Client: The target is UPF0201 protein AKJ45_00070, from candidate division MSBL1: MRIEVRAKVHHTEDPDKIKDVIRKIFPNMNIGLEEDSVMGRNSSLDSLEQLKNKLRLQAIRDSARSVMLEGRKNNSLSFMLNRQAATVGKISFSNGETALGPIIVTIESENLDRVVDYLAPSTRGK

The starting nanobody is: QVQLQESGGGLVMTGGSLRLSCAVSGRISIVEDMAWFRQAPGKEREFVSGMRWKSGSTYSADSVKDRFTISRDKTKNTVYLQMNSLKPEDTAVYYCAATNWYYPYPATEPSLYNYWGQGTQVTVSS

Where do they meet?

Consultant: The site spans the target's N30 to E34 strand, nearby loops, and helical residues P15, D16, K19 and R23. The binder's CDR3 loop lies along the strand, while CDR1 and CDR2 reach the helical charges. Numbering is sequential along each chain, not by an antibody scheme. All structures and changes in binding here are predictions rather than measurements.

Client: What does S29->F/Y102->R/P104->L do? In CDR1, S29 grazes target D16. In CDR3, Y102 rests against target R23 and pairs with I31 through the backbone, while P104 contacts target N28 and N30.

Consultant: Computed binding goes up, making this the parent sequence for further mutations. F29 meets target P15, L104 contacts target N28 and M29 with a backbone hydrogen bond to N30, and binder W101 gains a hydrogen bond to target E34. These gains may outweigh placing positive R102 beside target R23.

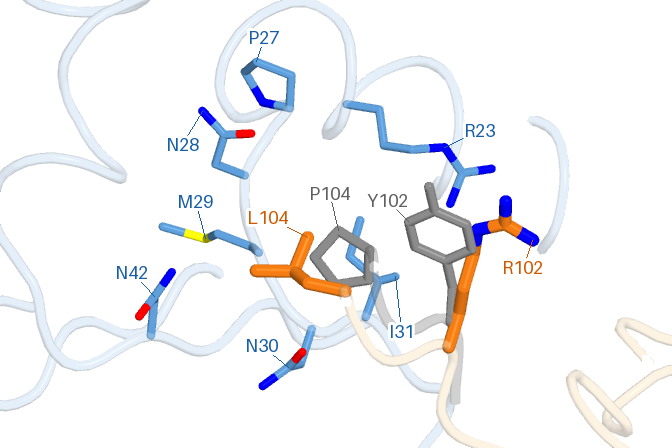
P104->L and Y102->R near target R23, N28 and N30, with old side chains gray, new ones orange and target residues blue. Only one of the repeated predictions is pictured each time, with dashes for its possible hydrogen bonds; the text counts only contacts that most of the models share.

Client: And I30->L/R102->P/Y103->W/L104->N? Binder I30 touches target L33, and the other three line the target around N30 and I31.

Consultant: This is predicted to weaken binding greatly, leaving no reliable pose. Proline lacks a backbone NH and could disrupt pairing with target I31, though its effect isn't isolated.

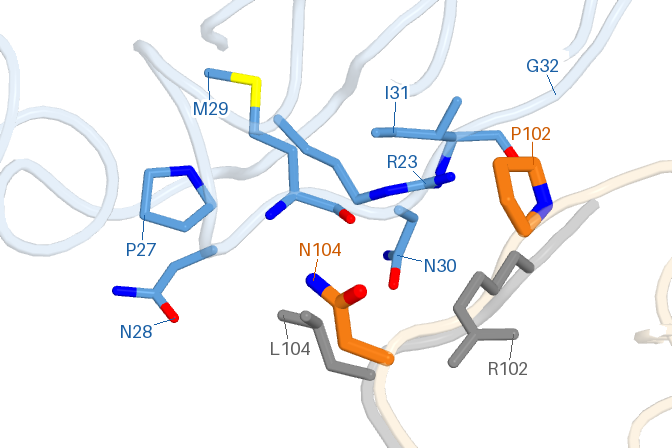
L104->N and R102->P, overlaid on the parent pose near target R23, N30 and I31.

Client: What about R102->Y/Y103->L/L104->P, restoring two starting residues and replacing the ring against target N30?

Consultant: The modelled interaction gets much weaker, with no dependable placement. Since the starting design accommodates Y102 and P104, Y103->L is a plausible suspect.

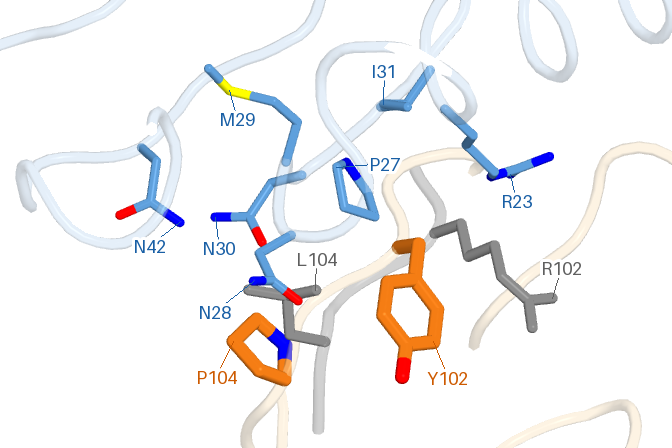
R102->Y and L104->P beside target R23, N28 and N30.

Client: How does K54->R/L112->N fare? K54 in CDR2 forms a salt bridge with target D16; L112 in CDR3 has no lasting target contact.

Consultant: Computed binding drops sharply. The binder can't be placed with confidence, so contacts offer no explanation.

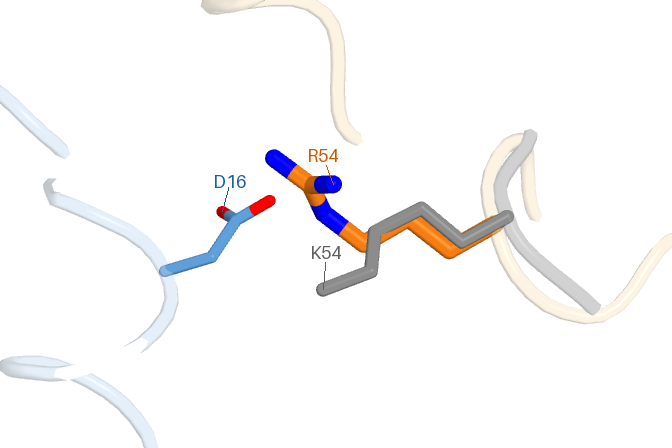
K54->R, overlaid on the parent pose beside target D16.

Client: Consider R27->K/E32->D/R102->A/Y103->F. In CDR1, R27 brushes target L33, and E32 pairs with target K19 near D16. R102 and Y103 face target R23 and N30.

Consultant: It is expected to reduce affinity. The salt bridge to target K19, backbone bond to I31 and packing against N30 survive, but K27 loses contact and W101 loses its bond to target E34. Easing charge repulsion apparently doesn't compensate.

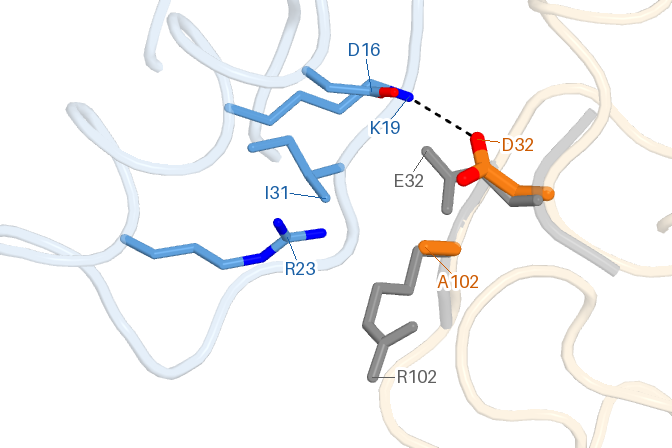
R102->A and E32->D with target D16, K19, R23 and I31.

Client: What happens with L104->G/A107->G in CDR3? L104 touches target N28 through N30, while A107 has no stable partner.

Consultant: This is expected to hurt badly, and no clear pose emerges. Two glycines might loosen the loop in this sequence, but their effects can't be separated.

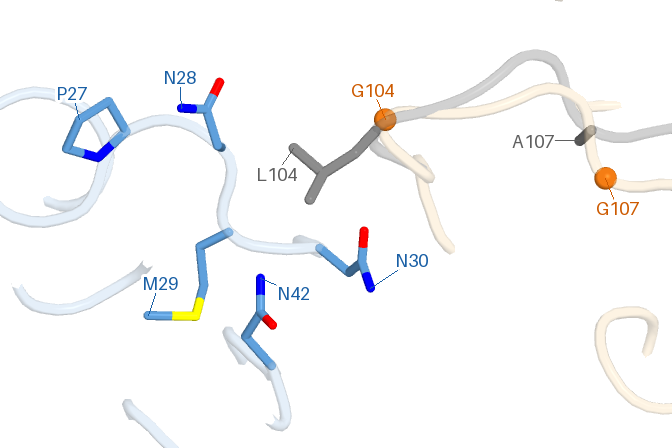
L104->G and A107->G with target N28, M29 and N30.

Client: And F29->W/E32->D/W101->S/R102->Y? F29, E32 and R102 meet target P15, K19 and I31, respectively. W101 spreads across target N30, I31, G32, E34, M39 and R41.

Consultant: Predicted binding is far weaker, without a trustworthy pose. Serine can't cover the surface that tryptophan does, which probably contributes.

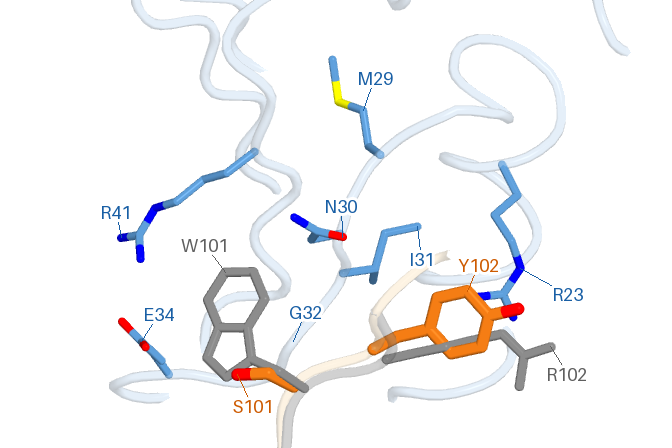
W101->S and R102->Y, overlaid on the parent pose near target R23, I31 and E34.

Client: What of E32->D/W101->Q/L104->F, changing the partners of target K19, the strand, and N28 and M29?

Consultant: Computed binding falls steeply, and the placement is uncertain. Glutamine is longer than serine but also lacks the broad, flat ring that seems to suit this strand.

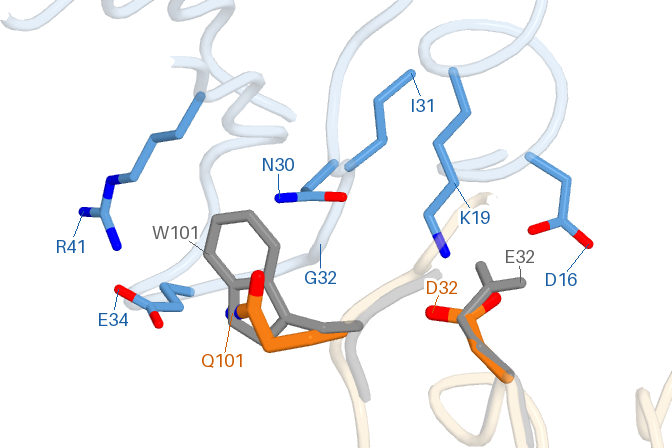
W101->Q and E32->D, overlaid on the parent pose near target K19, G32 and E34.

Client: How about F29->Y/I30->V/K54->S/L104->F? The old residues touch target P15, L33, D16 and N28 through N30, respectively.

Consultant: The variant is expected to reduce affinity severely and has no convincing pose. Serine can't keep the salt bridge to target D16, one of several possible causes.

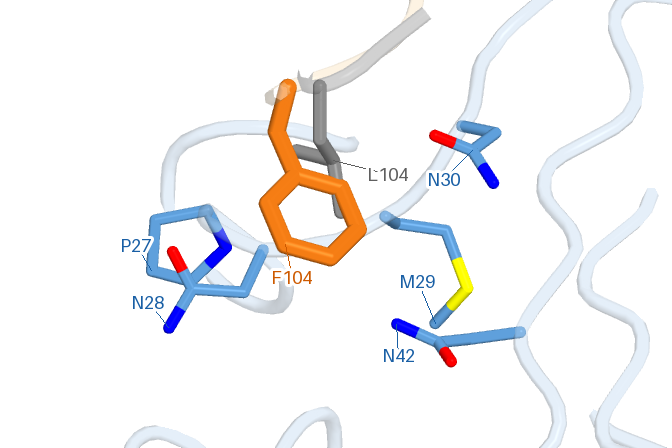
L104->F beside target N28, M29 and N30.

Client: And R27->W/E32->S/L104->F? R27 skims target L33, E32 pairs with target K19, and L104 lies against target N28 and M29.

Consultant: The modelled interaction becomes much weaker, its geometry unresolved. Losing the salt bridge may matter. Every variant containing F104 also fares poorly, though none tests it alone.

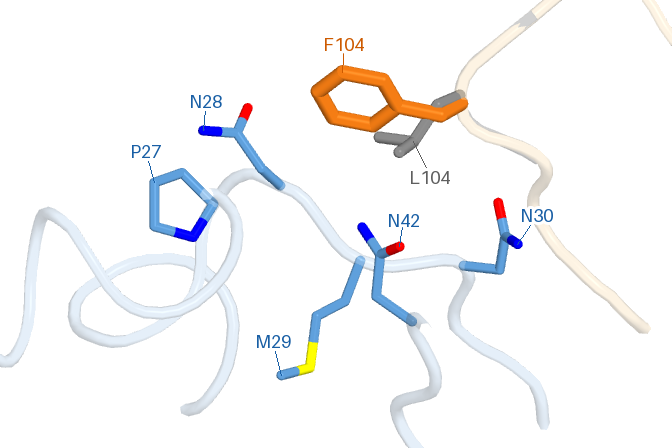
L104->F, overlaid on the parent pose near target N28, M29 and N30.

Client: What does E32->D/N100->F/W101->D/Y103->Q give? N100 in CDR3 hydrogen-bonds to the target's L33 backbone, W101 and Y103 cover the strand, and E32 faces target K19.

Consultant: A large loss of computed binding, with no credible pose. Removing two rings while crowding a hydrogen-bonding position likely spoils the fit along the strand.

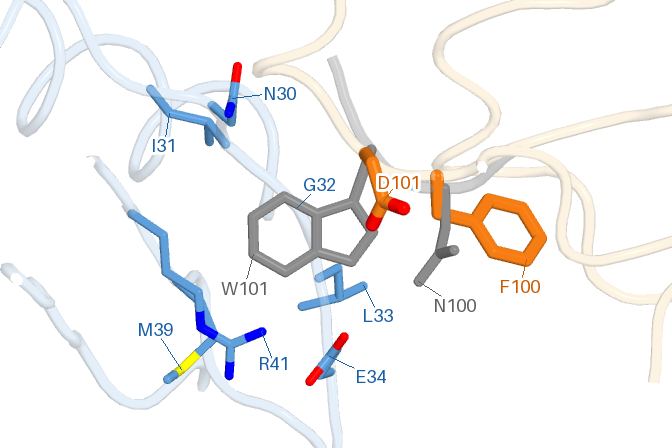
W101->D and N100->F, overlaid on the parent pose near target G32, L33 and E34.

Client: And I30->L/R102->D? I30 rests on target L33, and R102 sits near target R23 while bonding to I31.

Consultant: This is predicted to strengthen binding and becomes the parent sequence. D102 keeps the backbone bond and forms a salt bridge with target R23. L30 only grazes target L33, and W101 loses its bond to target E34, so turning repulsion into attraction is the likelier explanation, although the mutations come together.

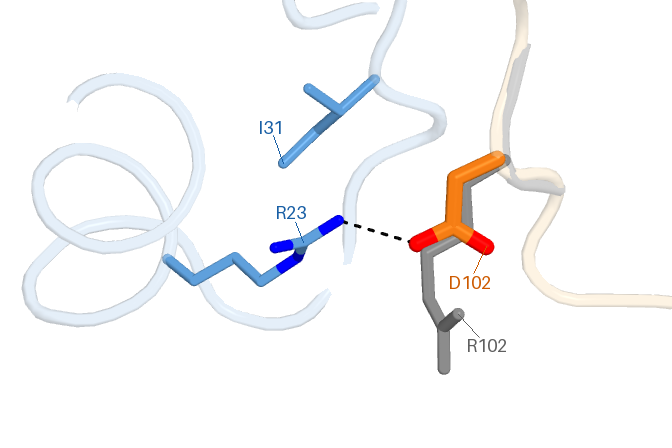
R102->D with target R23 and I31.

Client: What about K54->R/A107->G? K54 still pairs with target D16, and A107 makes no consistent contact.

Consultant: Computed binding goes down. R54 keeps the salt bridge but approaches positive target K19, while G107 remains out of contact. Either that repulsion or a looser loop could contribute.

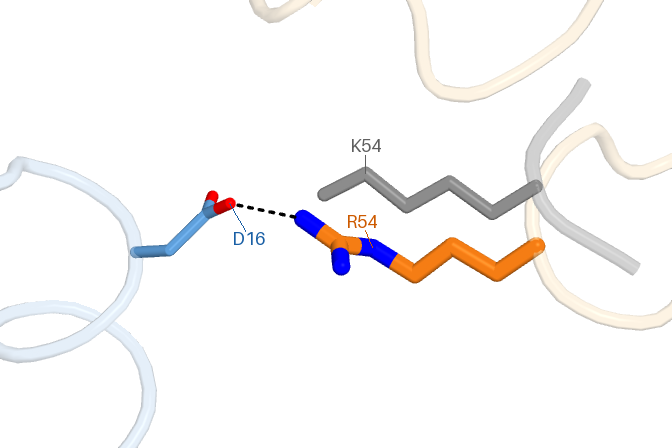
K54->R beside target D16.

Client: Suppose it is K54->R/L104->G/P106->A. K54 meets target D16, L104 meets target N28 through N30, and P106 in CDR3 has no steady partner.

Consultant: Predicted binding is essentially unchanged, so the parent sequence stays. The pose shifts: R54 adds target P15, still near D16 and K19, R27 bonds to the target's E35 backbone, and F29 reaches target V9 and L33. Lost contacts may offset this, as G104 disengages, Y103 leaves target N30 and W101 leaves target R41.

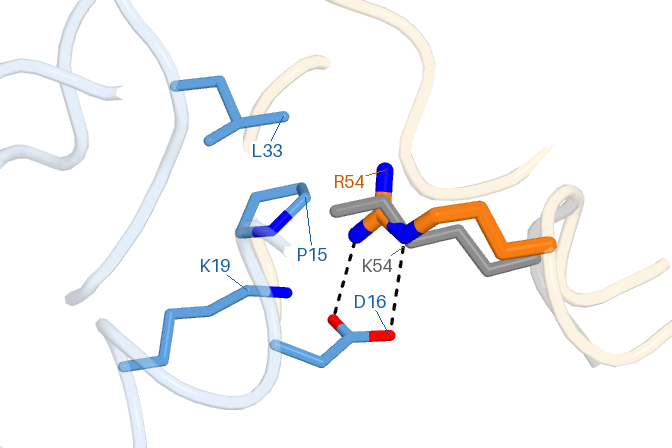
K54->R near target P15, D16 and K19, with the old binder overlaid on the new pose.

Client: And K54->R/L104->G/Y105->G/P106->A, the same set plus replacing Y105, which lightly touches target N30?

Consultant: The modelled interaction gets stronger, and this becomes the parent sequence. The pose shifts again, with the same R54 contacts and positions 104 to 106 off the target. Y103 leaves target N30, F29 gains target V9, and R27 both bonds to and rests against target E35. Only Y105->G separates this from the previous variant, so it helps in this setting, perhaps by letting the binder settle better.

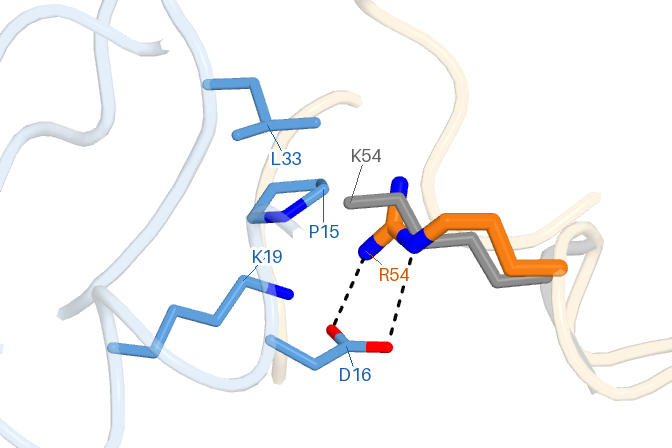
K54->R among target P15, D16, K19 and L33, with the old binder overlaid on the new pose.

Client: What of R27->K/F29->Y/D102->S? R27 holds target E35, F29 sits against target V9, L33, E35 and D36, and D102 now pairs with both target K19 and R23.

Consultant: It is expected to hurt considerably, and no firm pose remains. Neutral serine gives up both salt bridges, a likely cost, though the CDR1 mutations may add to it.

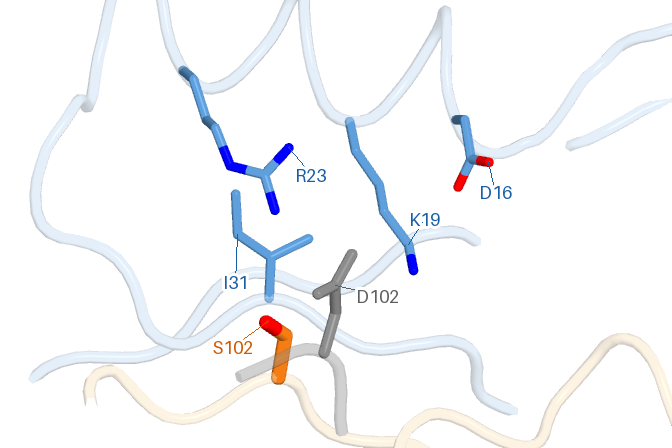
D102->S with target D16, K19, R23 and I31.

Client: And R27->L/F29->W/L30->G? R27 and F29 have those same contacts, and L30 lies against target L33 and E34.

Consultant: Computed binding goes down steeply. L27 scarcely reaches target E35, W29 loses target V9, and G30 only brushes target L33. The lost hydrogen bond and thinner packing probably act together.

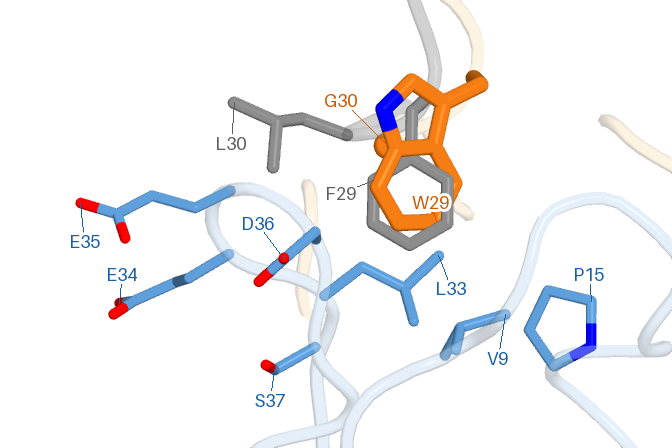
F29->W and L30->G near target V9, L33, E34 and E35.

Client: Which design comes out best overall?

Consultant: The one carrying S29->F/I30->L/K54->R/Y102->D/P104->G/Y105->G/P106->A. It is predicted to bind far better than the start, with moderate confidence in its interface.

Its sequence is: QVQLQESGGGLVMTGGSLRLSCAVSGRIFLVEDMAWFRQAPGKEREFVSGMRWRSGSTYSADSVKDRFTISRDKTKNTVYLQMNSLKPEDTAVYYCAATNWDYGGAATEPSLYNYWGQGTQVTVSS

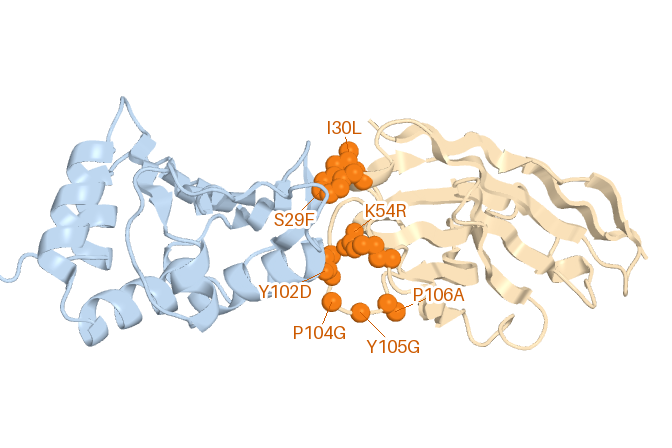
The whole final complex, with the target pale blue, the binder pale orange and side chains that differ from the start as orange spheres.

Client: So what does this target want from a binder?

Consultant: The predictions favor backbone pairing from binder positions 100 and 102 to target L33 and I31, with W101's broad ring over the strand. They favor matched charges: acidic D102 for target K19 and R23, E32 for target K19, and a basic residue at 54 for target D16. In CDR1, they favor R27 reaching target E35 and hydrophobic F29 and L30 around target L33. Small residues at 104 to 106 are favored as a set alongside R54, though glycine at 104 isn't beneficial in every setting.

They disfavor variants that replace W101 with a smaller polar residue, remove the salt bridges, put proline at 102 or phenylalanine at 104, or strip away CDR1 packing. Those warnings come from combined mutations, so each one's share remains uncertain.